Engineer: The target is a helix-turn-helix protein from Lactobacillales: MPIDQMMTLKSLRVRIGMTQQAVANEIGVDRQTIGRWEKDSSSMPVKFMYSFSKLYKYPMDRIFFGDSIALSDKIK

The starting design is a 92-residue minibinder: MSAREELERIERIIDEFAEKNGHLKPHILEFKKIFTPFILKEIEKDPNLTAEEVKIDFEAYLVRFVQEKFLHNKMFEYVMEKAEELVRLVRQ

How does it sit on the target?

Analyst: All the structures and binding effects here are computed, and none is measured. The binder's third helix lies across target Val46, Met49, Tyr50 and Met60, with its Arg64 and Gln67 hydrogen-bonding to the backbone of target loops. The binder loop that follows meets target Phe64 and Lys74, and the fourth helix reaches the target's N-terminus and Asp61.

Engineer: Binder Gln67 hydrogen-bonds to the backbone of target Ile63 and Phe65 and rests against Phe64. Is complex formation favoured or disfavoured by p.Gln67Val?

Analyst: Disfavoured, in the prediction, so the starting design remains the parent, the best so far. The candidate has no reliable placement on the target. Valine's side chain cannot form those hydrogen bonds, which probably explains the loss.

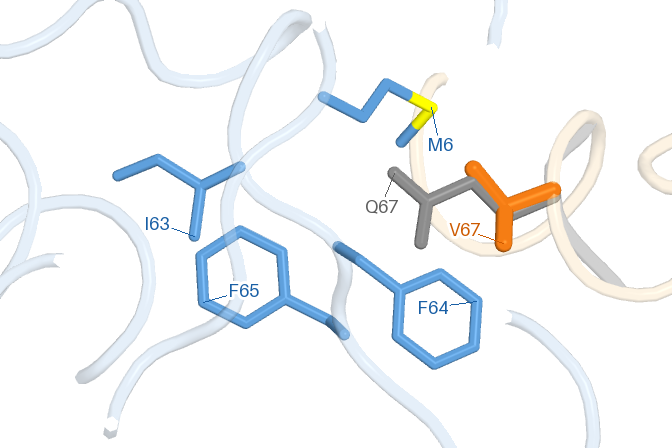
The p.Gln67Val substitution laid onto the parent's pose, with the old side chain gray, the new one orange, and target Met6, Ile63, Phe64 and Phe65 blue. Throughout, dashed lines are the polar contacts of just the one model drawn; the text follows the consensus of the predictions, so the two can differ.

Engineer: Binder Val63, in helix three, touches target Met49 and Asp61, while binder Asn73, in the loop, makes a backbone hydrogen bond to target Lys74. How do p.Val63Ile and p.Asn73Ser together change affinity?

Analyst: They are predicted to raise it greatly, and this candidate becomes the parent. Ser73 keeps the backbone bond. Binder Ile63 adds target Met60 to its contacts, though binder Ala60 loses it. The extra carbon may fill that hydrophobic patch better, but this pair alone cannot assign credit.

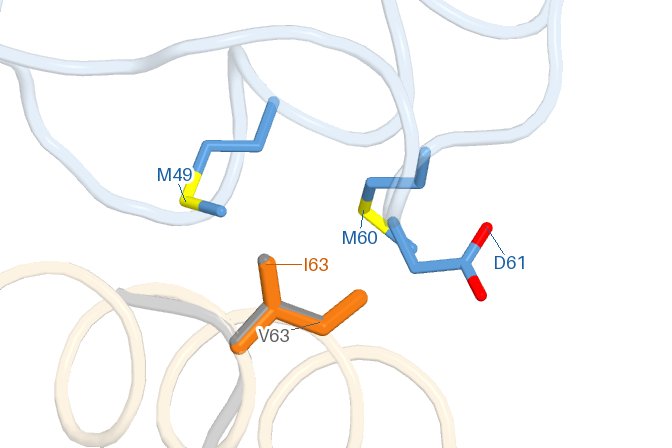
The p.Val63Ile substitution beside target Met49, Met60 and Asp61.

Engineer: The binder's loop residue His72 leans on target Lys74, and its Met80, in helix four, on target Met1 and Asp61. Should a candidate with p.His72Met and p.Met80Val keep, gain or lose binding?

Analyst: It is expected to lose a great deal, so the parent stays. No dependable bound arrangement emerges, which leaves no contacts to show which substitution is responsible.

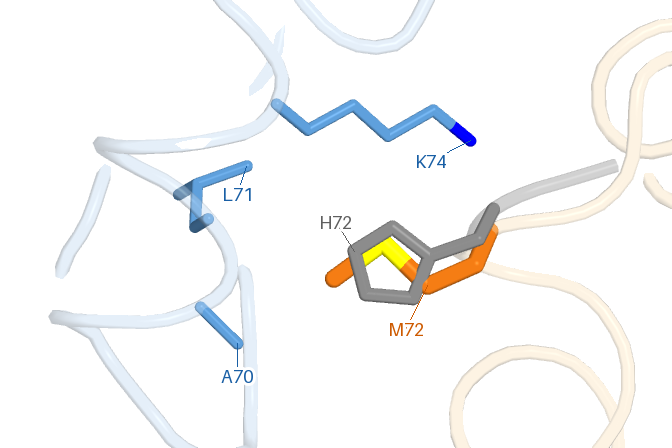
The p.His72Met substitution with target Ala70, Leu71 and Lys74.

Engineer: Binder Glu84, in helix four, lies against target Asp61, which is also negative. Does p.Glu84Arg make the binder stickier?

Analyst: Yes, stickier as modelled, and it is carried forward. Arg84 forms a salt bridge with Asp61. Replacing repulsion with attraction seems to outweigh the nearby positive charge of target Arg62. Binder Ala60 also regains target Met60, while binder Met80 leaves Asp61.

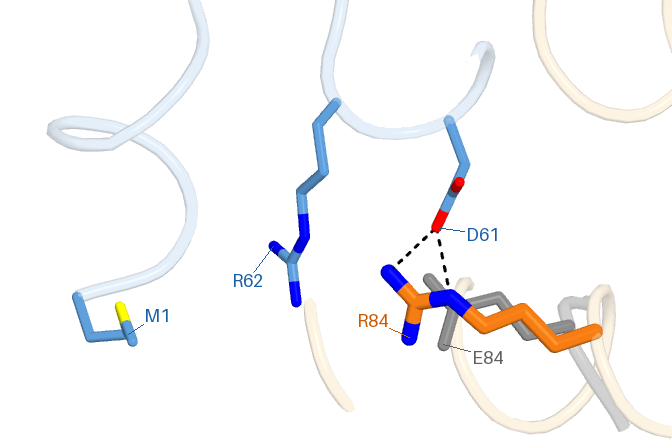
The p.Glu84Arg substitution near target Met1, Asp61 and Arg62.

Engineer: Binder Tyr61, in helix three, touches target Val46. In the loop, binder Leu71 now meets target Ile3 and Phe64, with a backbone hydrogen bond to Lys74. Is complex formation favoured by p.Tyr61Met with p.Leu71Phe?

Analyst: Favoured, by prediction, and both enter the parent. Met61 still touches Val46, and Phe71 keeps the backbone bond while nestling against target Phe64, Leu71 and Lys74. Binder Arg64 gains a bond to the backbone of target Ser41, though binder Ala60 and His72 lose target Val46 and Lys74 respectively. The aromatic ring plausibly suits this largely nonpolar surface, but either substitution could contribute.

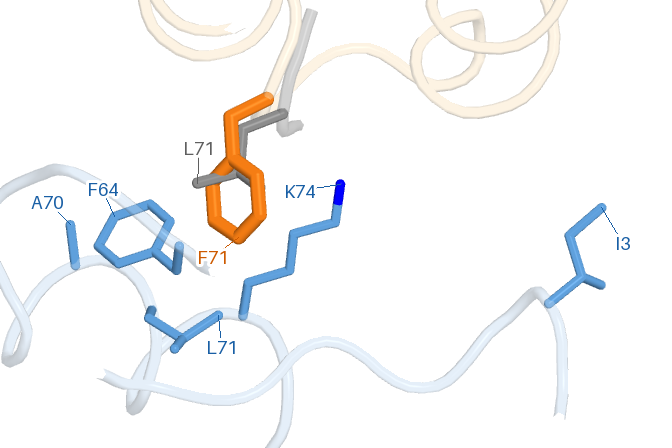
The p.Leu71Phe substitution among target Ile3, Phe64, Ala70, Leu71 and Lys74.

Engineer: Binder Arg64 now bonds to the backbone of target Ser41 and Met44 and lies along Val46 and Met49. How does p.Arg64Met change affinity?

Analyst: It lowers predicted affinity sharply, and the parent stands. The binder shifts, putting Met64 against target Met49, Ile69, Leu71 and Lys74. Methionine is long but lacks arginine's hydrogen-bond donors, which probably hold the helix in position.

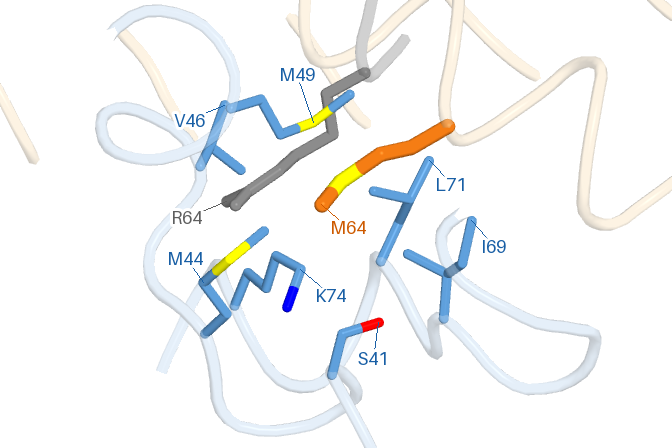
The p.Arg64Met substitution with target Ser41, Met44, Val46, Met49, Ile69, Leu71 and Lys74.

Engineer: In helix three, binder Ile56 touches target Tyr50, and binder Ile63 touches target Met49, Met60 and Asp61. Is a candidate with p.Ile56Leu and p.Ile63His expected to keep, gain or lose binding?

Analyst: A large loss is expected, so neither is kept. Leu56 still reaches Tyr50, but His63 retains only Asp61. Binder Arg64 also trades target Ser41 for Ser42 and loses Val46. A polar ring may suit the two methionines poorly, although its effect is not isolated.

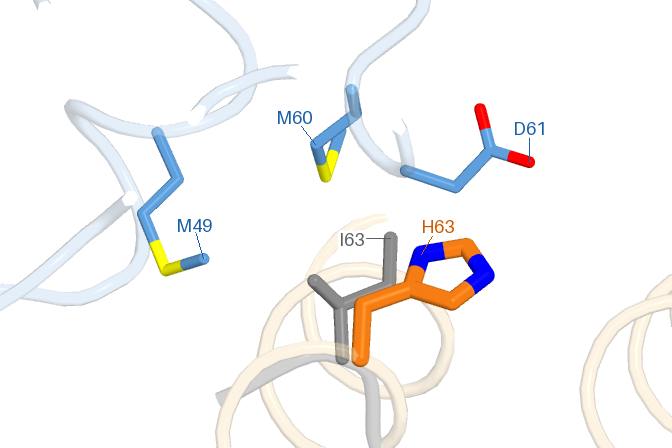
The p.Ile63His substitution beside target Met49, Met60 and Asp61.

Engineer: Binder Glu16, in helix one, has no lasting target contact, while Glu59, in helix three, rests on target Met60. Do p.Glu16Lys and p.Glu59Lys make the binder stickier?

Analyst: No, it is computed to be less sticky, and the parent stays. Lys16 makes no lasting contact either, and Lys59 only grazes Met60. The reduced packing or the two charge reversals could be responsible.

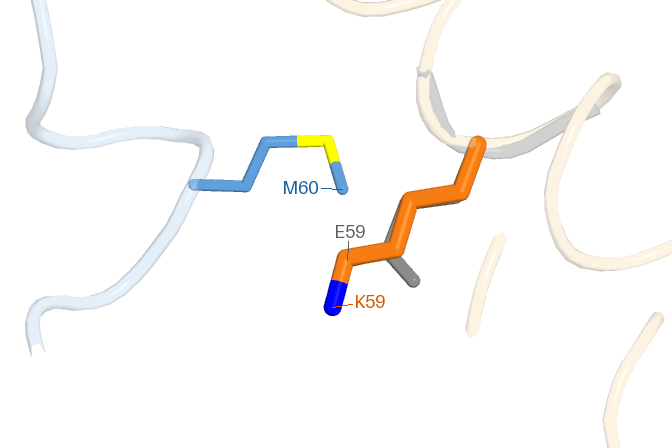
The p.Glu59Lys substitution next to target Met60.

Engineer: Binder Glu68, also in helix three, just brushes target Ser42. Is complex formation favoured or disfavoured when p.Glu68Asp accompanies p.Glu59Lys, beside target Met60?

Analyst: Disfavoured, according to the prediction, so both are dropped. Asp68 skims target Phe65, Lys59 again hardly reaches Met60, and binder Gln67 loses its packing against target Phe64. Two losses sharing Lys59 cast suspicion on it, though neither tests it alone.

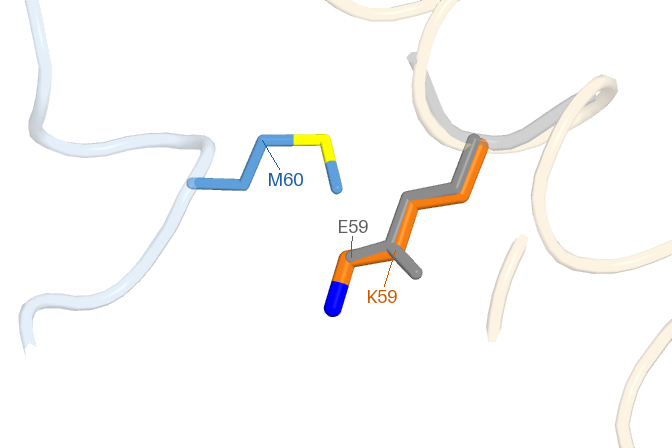
The p.Glu59Lys substitution in this candidate, with target Met60.

Engineer: Binder Ser73 has only a faint contact with target Lys74 in the current parent. How does reverting it, p.Ser73Asn, change affinity?

Analyst: Predicted affinity is about unchanged, and the parent keeps serine. Asn73 has no persistent contact, and binder Arg64 loses its bond to target Ser41 at little apparent cost. This suggests that p.Val63Ile supplies most of the earlier pair's gain.

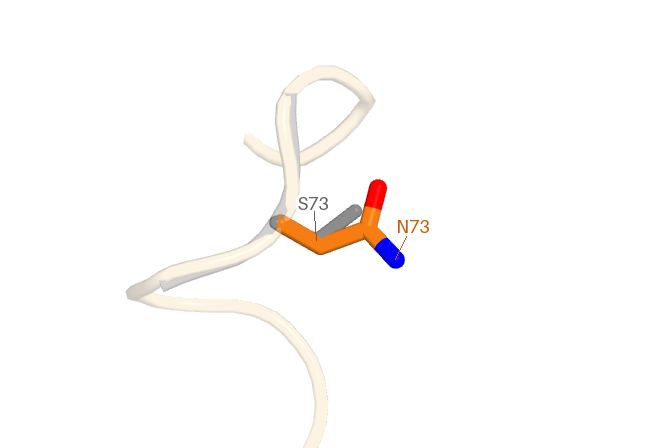
The p.Ser73Asn substitution, with no target residue close enough to draw.

Engineer: In helix four, binder Phe76 lightly touches target Met6 and Lys74, and binder Arg84 pairs with target Asp61. Should p.Phe76Ile with p.Arg84Gly keep, gain or lose binding?

Analyst: That candidate is predicted to lose binding, leaving the parent in place. Ile76 grazes target Ile3, Gly84 has no stable contact, and binder Phe71 picks up target Met6. The missing salt bridge and glycine's tendency to loosen helices are plausible causes, but the change at 76 may matter too.

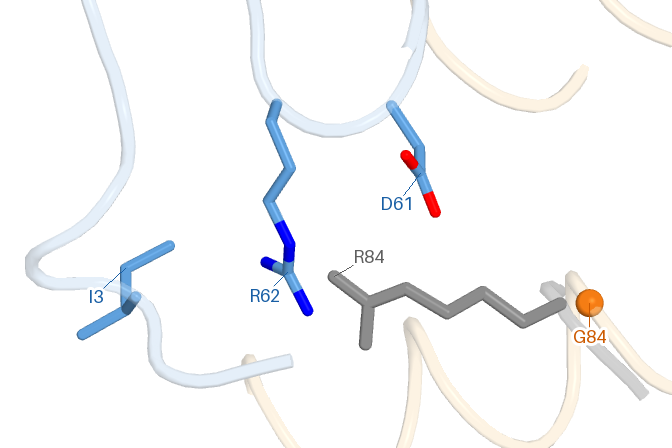
The p.Arg84Gly substitution near target Ile3, Asp61 and Arg62.

Engineer: Binder Met61 sits on target Val46, and binder Ile63 on target Met49, Met60 and Asp61. Do p.Met61Ser and p.Ile63Met make the binder stickier?

Analyst: No, far less sticky in the model, and neither is adopted. Ser61 scarcely reaches Val46, and Met63 keeps only Asp61. New contacts elsewhere, including binder Ala60 with target Val46, apparently cannot offset the hydrophobic packing lost at both positions.

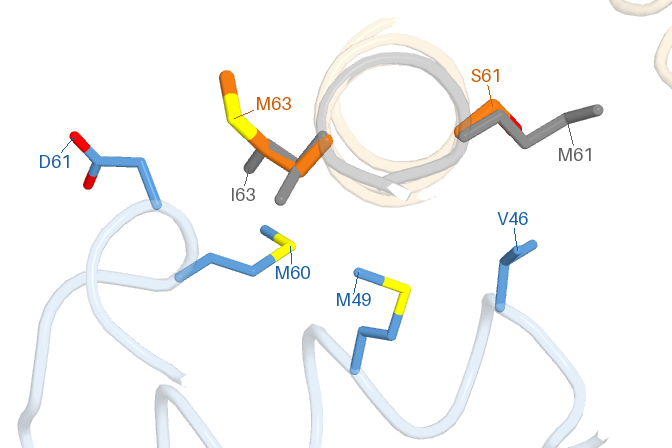
The p.Ile63Met and p.Met61Ser substitutions with target Val46, Met49, Met60 and Asp61.

Engineer: Binder Phe71 lies against target Phe64, Leu71 and Lys74. Is complex formation favoured or disfavoured by p.Phe71Asp?

Analyst: Strongly disfavoured, as computed, so phenylalanine stays. Asp71 retains only the backbone bond to Lys74, and binder Arg84 loses its packing against target Asp61. A short, charged side chain probably cannot cover this nonpolar patch, even with a lysine nearby.

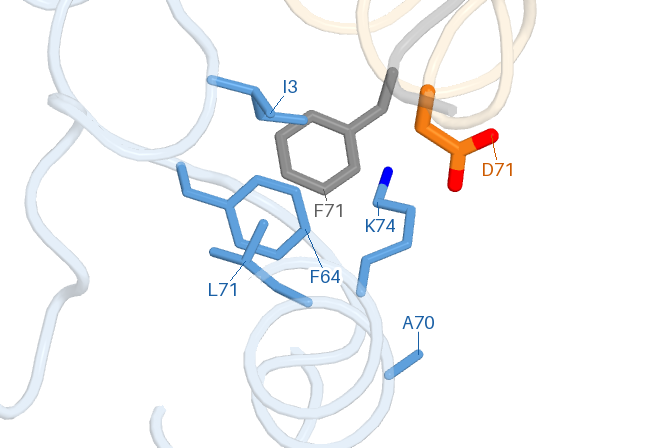
The p.Phe71Asp substitution among target Ile3, Phe64, Ala70, Leu71 and Lys74.

Engineer: Binder Ala60, in helix three, contacts target Met49 and Met60. How does p.Ala60Leu change affinity?

Analyst: It is predicted to lower it steeply, and the parent is unchanged. The candidate has no trustworthy pose, so I can only infer that leucine is too bulky where the helix approaches the target closely.

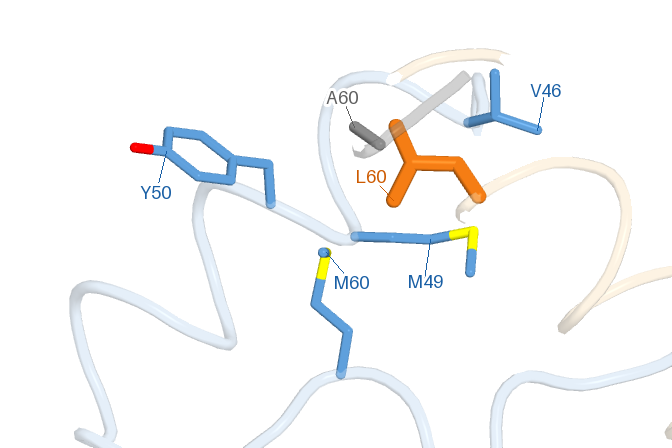
The p.Ala60Leu substitution with target Val46, Met49, Tyr50 and Met60.

Engineer: Binder Phe71 covers target Phe64, Leu71 and Lys74, while binder Phe76 skims target Met6 and Lys74. Would p.Phe71Trp with p.Phe76Asp keep, gain or lose binding?

Analyst: It is expected to lose binding heavily, so both are set aside. Trp71 meets target Ala70, Asp73 and Lys74, leaving Phe64 and Leu71, and Asp76 forms a salt bridge with Lys74. The larger ring may fit badly, or removing Phe76 may cost more than the bridge returns.

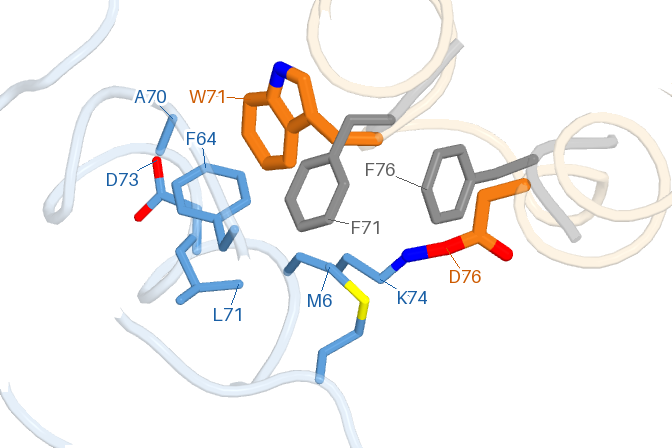
The p.Phe71Trp and p.Phe76Asp substitutions with target Met6, Phe64, Ala70, Leu71, Asp73 and Lys74.

Engineer: Binder Arg84 has its salt bridge to target Asp61 and sits close to target Arg62. Does p.Arg84Tyr make the binder stickier?

Analyst: No, much less sticky by prediction, and arginine remains. Tyr84 touches Asp61 without pairing charges, and binder Ala60 loses target Met60. The missing bridge likely matters, but the glycine candidate also lacks it and suffers less, so tyrosine's bulk may add a penalty.

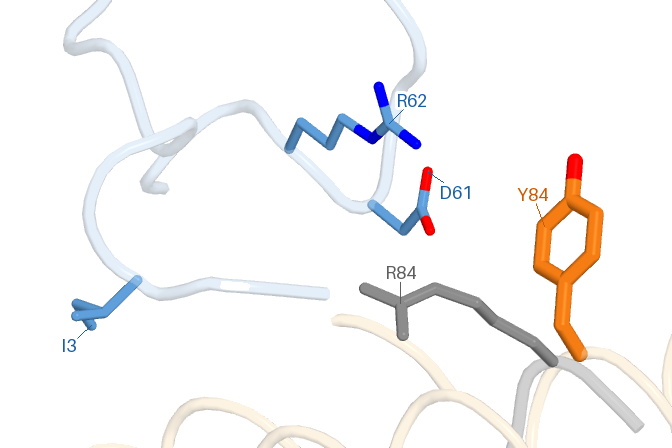
The p.Arg84Tyr substitution near target Ile3, Asp61 and Arg62.

Engineer: Binder Phe76 makes glancing contact with target Met6 and Lys74. Is complex formation favoured or disfavoured by p.Phe76Val alone?

Analyst: Strongly disfavoured in the prediction, so the parent holds. Val76 still brushes Lys74, and the contacts do not explain so large a loss. The ring might support the binder's own fold.

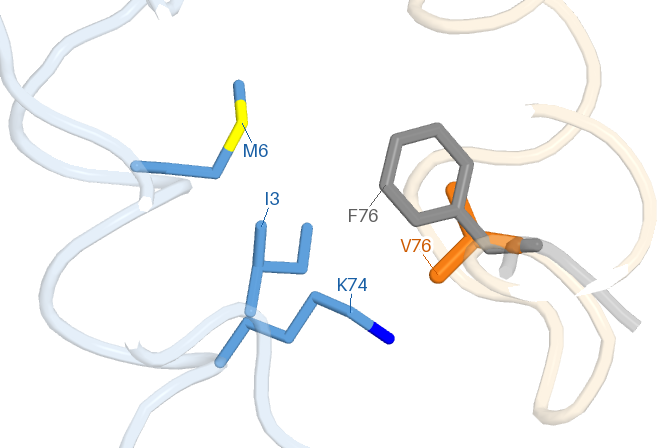
The p.Phe76Val substitution with target Ile3, Met6 and Lys74.

Engineer: Which design comes out best overall?

Analyst: The one carrying p.Tyr61Met, p.Val63Ile, p.Leu71Phe, p.Asn73Ser and p.Glu84Arg. It is predicted to bind far better than the start, with a confidently modelled interface.

Its sequence is: MSAREELERIERIIDEFAEKNGHLKPHILEFKKIFTPFILKEIEKDPNLTAEEVKIDFEAMLIRFVQEKFFHSKMFEYVMEKARELVRLVRQ

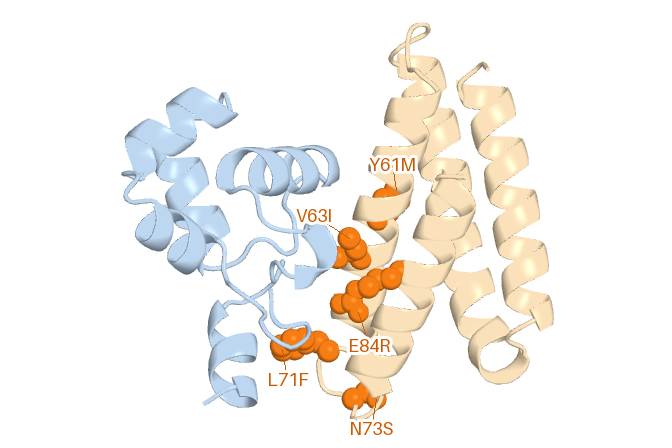
The whole final complex, with the target pale blue, the binder pale orange and side chains that differ from the start as orange spheres.

Engineer: What does this target want from a binder?

Analyst: The predictions favour a helix fitted closely to target Val46, Met49 and Met60, with a small alanine at binder position 60 and a branched, hydrophobic isoleucine at 63. Beside them, binder Arg64 and Gln67 supply hydrogen bonds to the target's backbone. They also favour phenylalanine at binder 71, against target Phe64 and Leu71, and a positive arginine at binder 84, facing target Asp61. Binder Phe76 is worth retaining despite its sparse contacts, whereas 73 accepts serine or asparagine.

On the binder, the predictions argue against removing the hydrogen-bonding groups at 64 or 67, adding bulk at 60, putting an acid at 71 or 84, or shrinking 76. Histidine or methionine at 63, lysine at 59 and tryptophan at 71 also look unfavourable, although that evidence comes only from paired substitutions.